# Mutating an antibody Fv against a RelE/ParE family toxin

The target is a type II toxin-antitoxin system RelE/ParE family toxin from Pseudomonadota.

Target sequence: MELKWTSKALSDLARLYDFLVLASKPAAARTVQSLTQAPVILLTHPRMGEQLFQFEPREVRRIFTGEYEIRYELTGQTIYVLRLWYTRENR

Starting Fv, numbered sequentially along each chain: VH: EVQLVESGGGLVKPGGSLRLSCAASGFTFSYYQMHWVRQTPEKRLEWVATITSSGAEIYFPDSVKGRFTISRDNAKNSLYLQMNSLRAEDTAVYYCAREDLLDVYEDEYVMDVWGQGTTVTVSS VL: DIVMTQTPLSLSVTPGQPASISCKSSQRLDDLEGQTYLNWYLQKPGQSPQLLIYYVSYRFSGVPDRFSGSGSGTDFTLKISRVEAEDVGVYYCMQNFLISRTFGGGTKVEIK

Predicted structure:
């Protein structure tokens, strides 16, 4: 099982960092680190996230870490991190 | 006019080090994610590094991870690539590239401006 | 990594005639919103790569309308409706679906 990041998910992380750093640079760094680590559990529990059935036949799921949603797709032996955002963020 | 100018290339022996620089002008450098892309003597293009606008996130392919370091100085409008433990297969023209948002509503990000390149030759 | 395969490796084209370049990816390049992350670059002799087409079919600023891109899934095409002398160079497709961006091997276009 592999974990791969999309360029869109990286852009989401950069956007979140830029917002958080306005309040606290150390807190922004810790949050981004936490978000990059959060999907690692999916390598052993790939289906722990809530499935988003509107995307069938693609297997798209989401997990939450704190106030953030991480949306991912499971394809074969690969998990793609698709998007991240703060749960109250207009997306 | 938007410009990126690379420098620091040269001839180096295997196992050696080089530091590449990219000077940016004509745009607000700190707003943009930046990349290094290299072109081999066989004319193949290979992505080698990414750094986010703030410098908070950095990514490399496995082929250079642990050997290359990317950094930026937003006050000096400068991007850097530190290359250590150089190998013959690192011989290439190295380009820096700016990633721009071309459509804010569709979030269409793509490398739109490339520098002229600087040549690195790794040879005994 | 996503493998990008271009065909043909080279084209020799009579001025004013069309040209077509194929790019195939080892996996799909589309997101959940239907956006497809396939781009085309031209490297003219002695120059660095320049963006031509982004996200399959959008022409970058200043690119003539004789250039068009199409495709879906894993199969993509760049077309030049009437090749001109200034179109000579090497064409590369590139995916930016993943952080690990990858390029096709290139297609050299020449005037005969």
């Amino acid at each position: 099982m592999e974990l791969k990041w999309t360029s869109k998910a990286l852009s989401d992380l950069a956007r979140l960092y830029d917002f958080l750093v306005l309040a606290s640079k150390p807190a922004a760094a810790r949050t981004v680190q936490s978000l990059t680590q959060a999907p690692v559990i999916l390598l052993t529990h790939p289906r722990m996230g809530e499935q988003l059935f509107q995307f069938e036949p693609r297997e798209v799921r989401r997990i939450f870490t704190g106030e953030y949603e991480i949306r991912y797709e499971l394809t074969g032996q690969t998990i793609y991190v698709l998007r991240l955002w703060y749960t109250r963020e207009n997306r | 006019e938007v410009q990126l100018v690379e420098s620091g290339g040269g001839l180096v022996k295997p196992g050696g080090s080089l530091r590449l620089s990219c000077a940016a002008s004509g745009f607000t450098f700190s707003y943009y994610q930046m990349h290094w892309v290299r072109q081999t003597p066989e004319k193949r293009l290979e992505w080698v590094a990414t750094i986010t606008s703030s410098g908070a996130e950095i990514y490399f392919p496995d082929s250079v991870k642990g050997r290359f370091t990317i950094s930026r100085d937003n006050a000096k409008n400068s991007l850097y690539l530190q290359m250590n433990s150089l190998r013959a297969e690192d011989t290439a023209v190295y380009y820096c590239a700016r990633e721009d948002l071309l459509d804010v509503y569709e979030d269409e990000y793509v490398m739109d401006v490339w520098g002229q390149g600087t040549t690195v030759t790794v040879s005994s | 990594d996503i493998v990008m395969t271009q065909t043909p490796l080279s084209l020799s084209v009579t001025p004013g005639q069309p040209a077509s370049i194929s790019c195939k990816s080892s996996q799909r390049l589309d997101d959940l919103e239907g956006q497809t992350y396939l781009n085309w670059y031209l490297q003219k002799p002695g120059q660095s790569p320049q963006l031509l087409i982004y996200y399959v079919s959008y022409r970058f600023s200043g690119v003539p309308d004789r250039f068009s891109g199409s495709g879906s899934g894993t199969d993509f095409t760049l077309k030049i409706s009437r090749v001109e002398a200034e179109d000579v160079g090497v064409y590369y497709c590139m995916q930016n679906f993943l952080i690990s961006r990858t390029f096709g091997g290139g297609t050299k276009v020449e005037i005969k």

All structures and outcomes here come from comparing computed predictions, and none is measured.

## 1. Heavy Y109F

Heavy Tyr109, in CDR-H3, only grazes target Ser11 and Arg15. With Y109F, the Fv ends up with better predicted binding, and this variant becomes the incumbent, the design on which further mutations are made.

Phe109 packs against target Ser7, Lys8 and Ser11. Removing the hydroxyl probably lets the ring settle against this helix without burying a polar group.

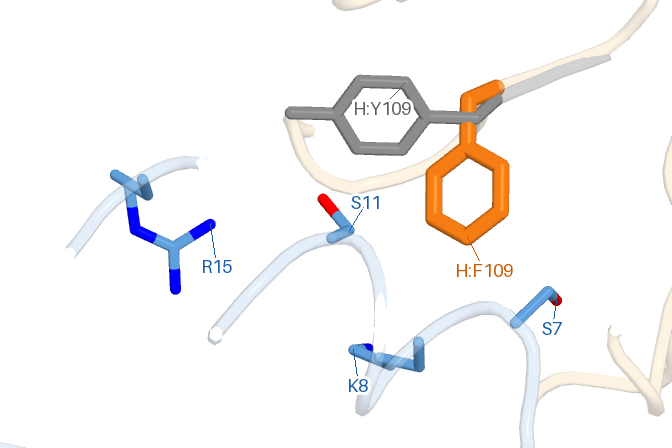
Heavy Y109F near target Ser7, Lys8, Ser11 and Arg15, with the old side chain gray, the new one orange and target residues blue. Only one of the repeated predictions is pictured each time, with dashes for its possible hydrogen bonds; only those that persist from model to model count as bonds in the text.

## 2. Heavy S54G and light D30E

Heavy Ser54, in CDR-H2, rests on target Tyr17. Light Asp30, in CDR-L1, makes a salt bridge and a backbone hydrogen bond with target Arg58. Grafting both mutations onto the incumbent improves its modelled grip, and both are carried forward.

Gly54 has no stable contact, Glu30 keeps only the backbone bond, and light Leu32 leaves target Arg58. These losses do not explain the gain, and this comparison cannot separate the two mutations.

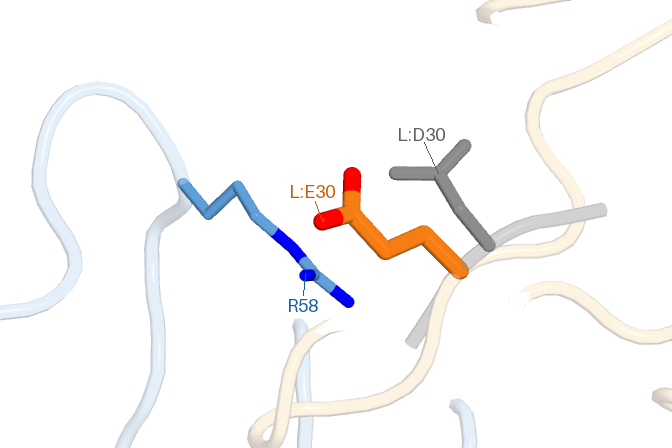
Light D30E beside target Arg58.

## 3. Heavy E57L

Heavy Glu57, in CDR-H2, lies against target Leu10 and Val32. If E57L is made, binding is expected to improve, so it joins the incumbent.

Leu57 keeps both contacts and adds target Leu13. This hydrophobic patch probably suits leucine better than a carboxylate, which is costly to remove from water.

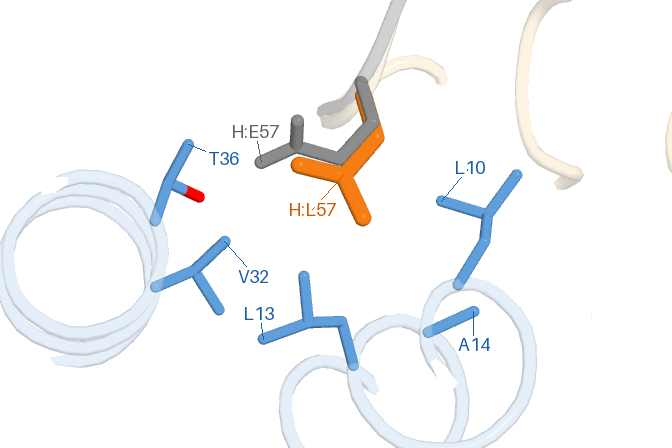
Heavy E57L among target Leu10, Leu13, Ala14 and Val32.

## 4. Light L98M

Light Leu98, in CDR-L3, contacts target Lys4, Thr6 and Tyr80. With L98M, the Fv ranks below the incumbent in predicted binding, and leucine stays.

Met98 retains these partners and adds target Trp5, so the contacts alone do not explain the loss. The more flexible methionine may cost more to hold in place.

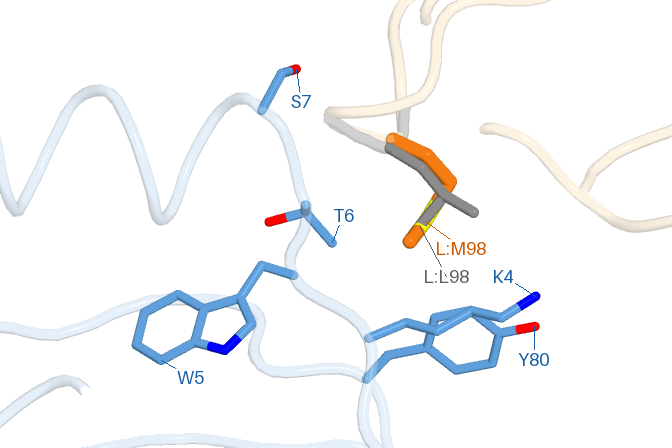
Light L98M near target Lys4, Trp5, Thr6 and Tyr80.

## 5. Heavy G54S and light Y37F

Heavy Gly54 lacks a stable contact, while light Tyr37, in CDR-L1, brushes target Ser7 and Lys8. Together, G54S and Y37F amount to a predicted gain for binding, and both are kept.

The restored Ser54 again rests on target Tyr17, whereas Phe37 remains as peripheral as tyrosine. The recovered packing is a plausible cause, although this pair alone cannot establish it.

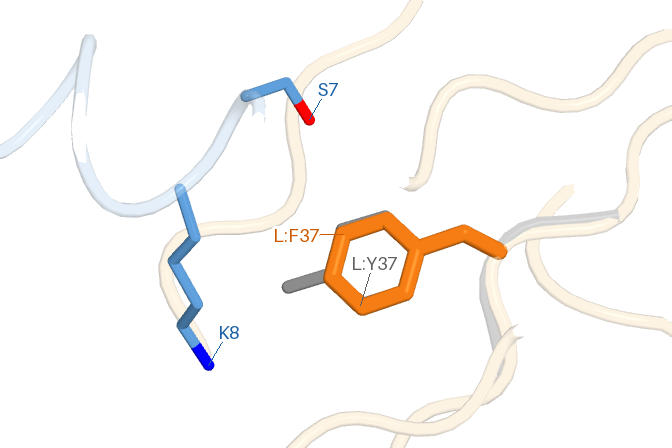
Light Y37F beside target Ser7 and Lys8.

## 6. Light F97L

Light Phe97, in CDR-L3, lies against target Thr6 and hydrogen-bonds through its backbone to target Ser7. The F97L variant performs on par with the incumbent in the predictions and is not adopted.

Leu97 loses the Thr6 packing and one Ser7 bond but preserves the backbone-to-backbone bond. Light Asp31 loses its bond to target Arg58, while light Leu32 and Phe37 gain packing against target Arg58 and Lys8, respectively. These changes may offset one another.

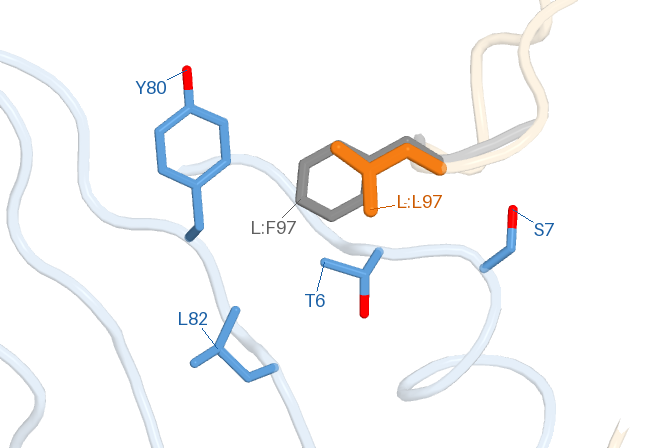
Light F97L near target Thr6, Ser7, Tyr80 and Leu82.

## 7. Light F37W and N96Y

Light Phe37 skims target Ser7 and Lys8, and light Asn96, in CDR-L3, makes a backbone hydrogen bond to that serine. With F37W and N96Y, predicted binding ends up worse, and neither is kept.

Trp37 packs against both target residues, Tyr96 retains the bond, and light Leu32 reaches target Arg71. Two enlarged side chains may crowd the same spot, but neither can be blamed individually.

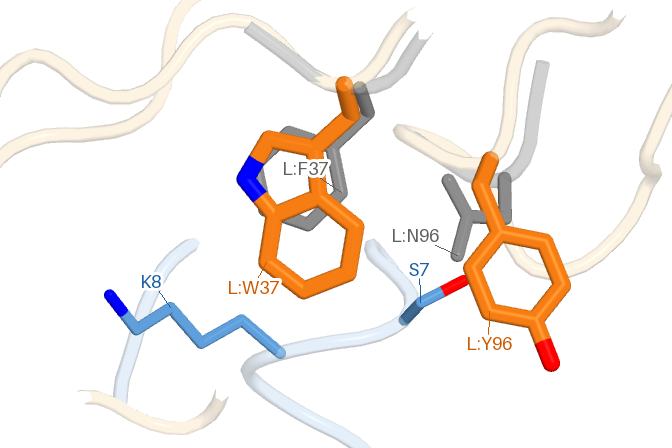
Light F37W and N96Y beside target Ser7 and Lys8.

## 8. Light L98D

Light Leu98 sits against target Lys4, Thr6 and Tyr80. Introducing L98D loosens the incumbent's modelled grip, so it is dropped.

Asp98 hydrogen-bonds to target Tyr80 and, through its backbone, to Ser7, but keeps only the Tyr80 packing. Light Leu32 gains target Arg71. However, light Ile99 loses its backbone bond and packing with target Trp5, and heavy Leu57 loses target Leu10. A short, charged side chain appears to unsettle the neighbouring strand pairing.

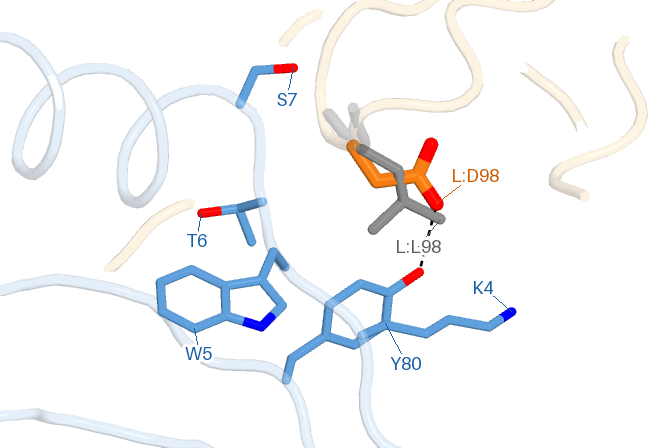
Light L98D near target Lys4, Trp5, Thr6, Ser7 and Tyr80.

## 9. Light R28L and N96R

Light Arg28, in CDR-L1, has no lasting target contact in the incumbent, while light Asn96 bonds through its backbone to target Ser7. If both mutations are made, binding is expected to be severely compromised. The incumbent stands.

Leu28 also lacks a stable contact, and Arg96 adds another hydrogen bond to Ser7. The contacts do not explain the drop. Positive charge near target Lys8 may be unfavorable, though R28L could also contribute.

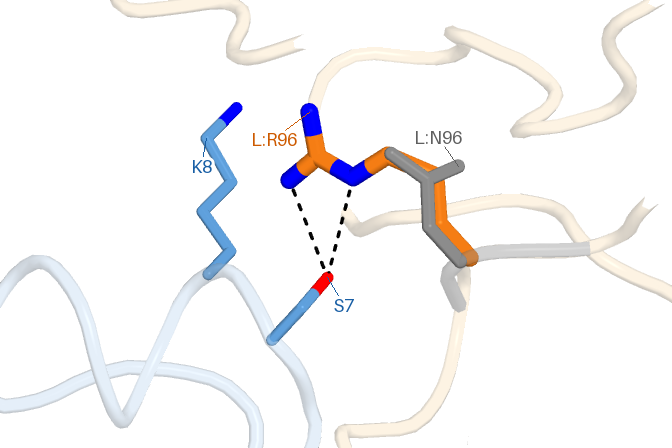
Light N96R beside target Ser7 and Lys8.

## 10. Light N96L

Light Asn96, with its backbone bond to target Ser7, now changes alone. With N96L, the Fv is predicted to rank alongside the incumbent, which keeps asparagine.

Leu96 preserves the bond, and heavy Asp107 gains packing against target Lys8. The side-chain amide seems dispensable, as expected for a main-chain interaction.

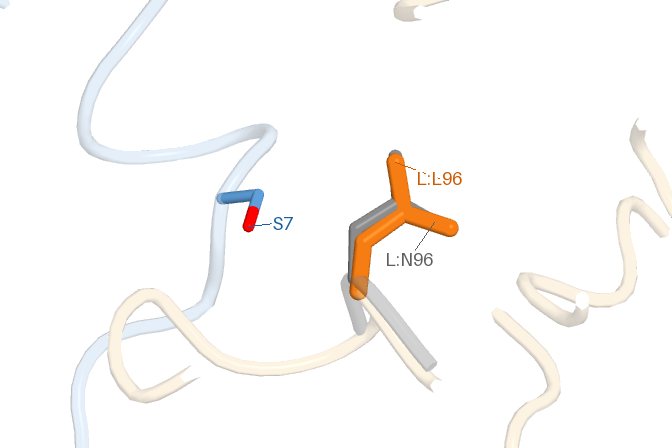
Light N96L beside target Ser7.

## 11. Light F37Y

Light Phe37 makes only glancing contact with target Ser7 and Lys8. Reverting it through F37Y is essentially neutral for predicted binding, and phenylalanine stays.

Tyr37 just brushes Lys8, so the hydroxyl seems to matter little. This points to heavy G54S as the useful mutation in variant 5.

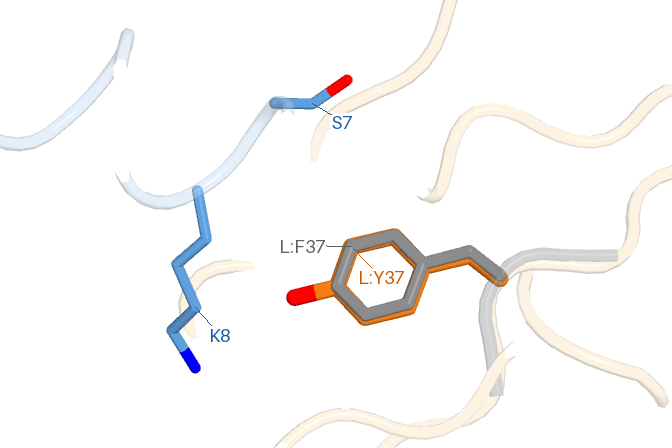
Light F37Y beside target Ser7 and Lys8.

## 12. Heavy D107L

Heavy Asp107, in CDR-H3, forms a salt bridge with target Lys8 in the starting Fv but scarcely reaches it in the incumbent. The D107L variant is computed to perform about as well as the incumbent and is not retained.

Leu107 packs against Lys8. The aspartate may be expendable because light Asp31 and Glu33 already pair with that lysine.

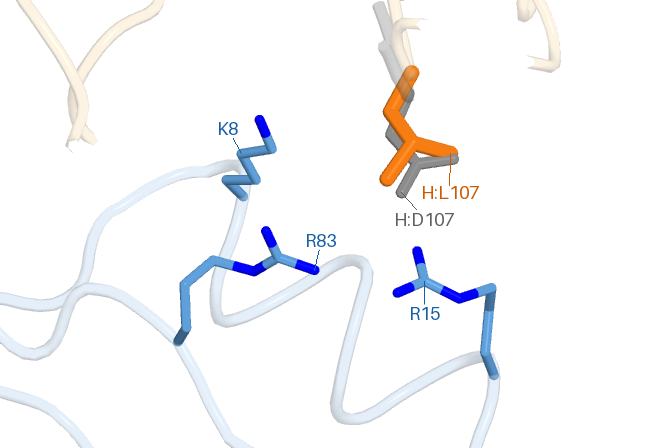
Heavy D107L near target Lys8, Arg15 and Arg83.

## 13. Light L32N

Light Leu32, in CDR-L1, nestles against target Phe55, Val60 and Leu82. After L32N, predicted binding ends up much as before, and leucine stays.

Asn32 still contacts Phe55 and Leu82 but loses Val60, and light Asp31 loses its backbone bond to target Arg58. A similarly sized polar residue apparently provides enough packing here.

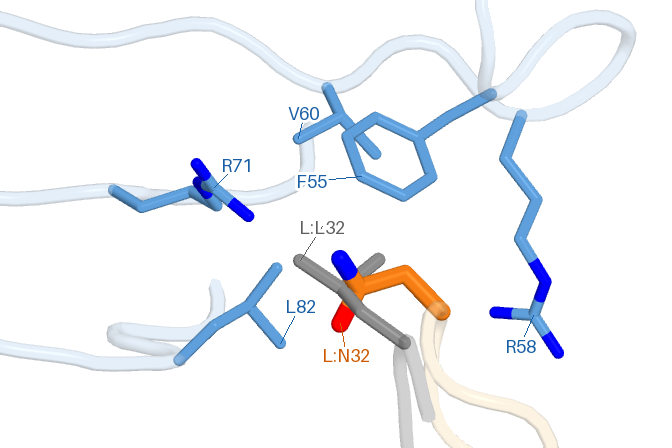
Light L32N among target Phe55, Arg58, Val60 and Leu82.

## 14. Heavy L57K and light E33D

Heavy Leu57 covers target Leu10, Leu13 and Val32. Light Glu33, in CDR-L1, forms salt bridges with target Lys8 and Arg83. Grafting both mutations onto the incumbent greatly loosens its modelled grip, and both are discarded.

Lys57 holds only Val32, whereas Asp33 keeps both bridges. Light Leu32 and Phe37 gain packing against target Arg71 and Lys8, respectively. A charge on the hydrophobic patch is the likelier cause, though the pair leaves this unproven.

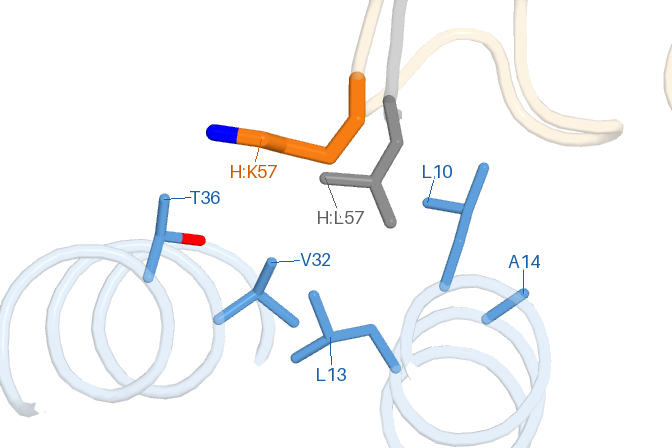
Heavy L57K among target Leu10, Leu13, Ala14 and Val32.

## 15. Heavy L57F

Heavy Leu57 again starts against target Leu10, Leu13 and Val32. If L57F is made, binding is expected to remain about the same, so leucine stays.

Phe57 keeps those partners and adds target Ala14 and Tyr17, while light Leu32 and Phe37 gain the same packing as in variant 14. Leucine may already capture most of the benefit of covering this patch.

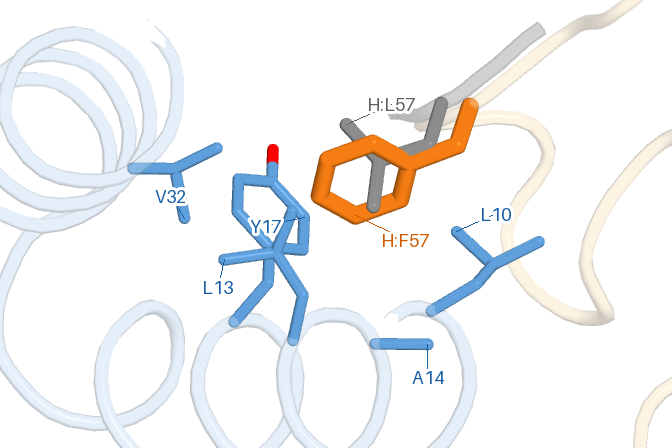
Heavy L57F among target Leu10, Leu13, Ala14, Tyr17 and Val32.

## 16. Light N96M and R101E

In CDR-L3, light Asn96 bonds through its backbone to target Ser7, which light Arg101 only grazes. With N96M and R101E, the Fv ranks far below the incumbent in predicted binding, and neither is kept.

Met96 retains the bond, Glu101 has no stable contact, and light Ile99 gains a backbone bond to Ser7. These contacts leave the loss unexplained. Since N96L is tolerated, suspicion falls on the charge reversal, which might disturb the loop, but R101E is not tested alone.

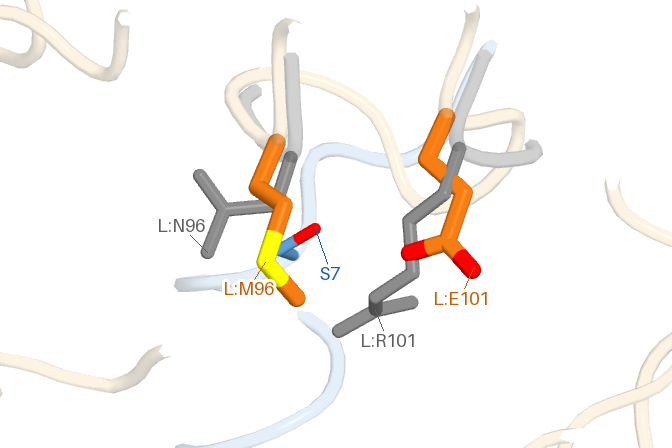
Light N96M and R101E near target Ser7.

## The final design

The best design is variant 5, which differs from the start by heavy E57L and Y109F and light D30E and Y37F. Its predicted binding is far better than that of the starting Fv, and its interface is modelled with confidence.

Final sequence: VH: EVQLVESGGGLVKPGGSLRLSCAASGFTFSYYQMHWVRQTPEKRLEWVATITSSGALIYFPDSVKGRFTISRDNAKNSLYLQMNSLRAEDTAVYYCAREDLLDVYEDEFVMDVWGQGTTVTVSS VL: DIVMTQTPLSLSVTPGQPASISCKSSQRLEDLEGQTFLNWYLQKPGQSPQLLIYYVSYRFSGVPDRFSGSGSGTDFTLKISRVEAEDVGVYYCMQNFLISRTFGGGTKVEIK

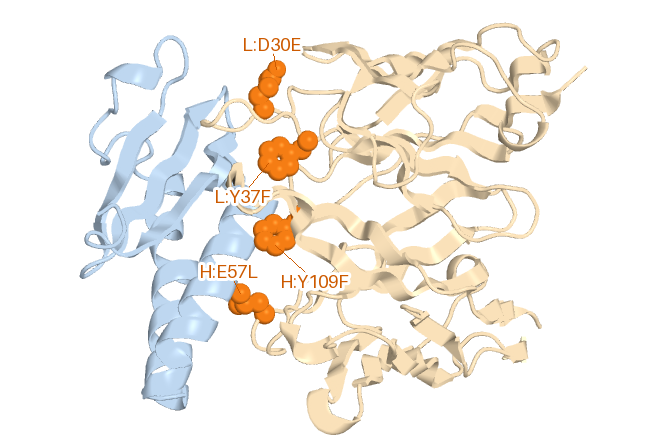
The whole final complex, with the target pale blue, the binder pale orange and side chains that differ from the start as orange spheres.

## What this target wants from a binder

On the heavy chain, the predictions favor leucine or phenylalanine at position 57, covering target Leu10, Leu13 and Val32. Heavy Thr52 and Tyr59 also contact target Leu10, and the small heavy Ser54 and Ala56 rest on target Tyr17. Phenylalanine is preferred to tyrosine at heavy 109, although its packing is not among the final model's steady contacts.

On the light chain, they favor backbone bonds from positions 96, 97 and 99 to target Ser7 and Trp5, with light Leu98 against target Lys4, Thr6 and Tyr80. Acidic light Asp31 and Glu33 complement target Lys8, and Glu33 also reaches target Arg83. Light 32 accepts leucine or asparagine, and light 37 phenylalanine or tyrosine.

The predictions disfavor charge at heavy 57 and methionine or aspartate at light 98. Paired mutations also suggest avoiding larger aromatics or altered charges around target Ser7 and Lys8. Extra contacts alone do not reliably improve predicted binding.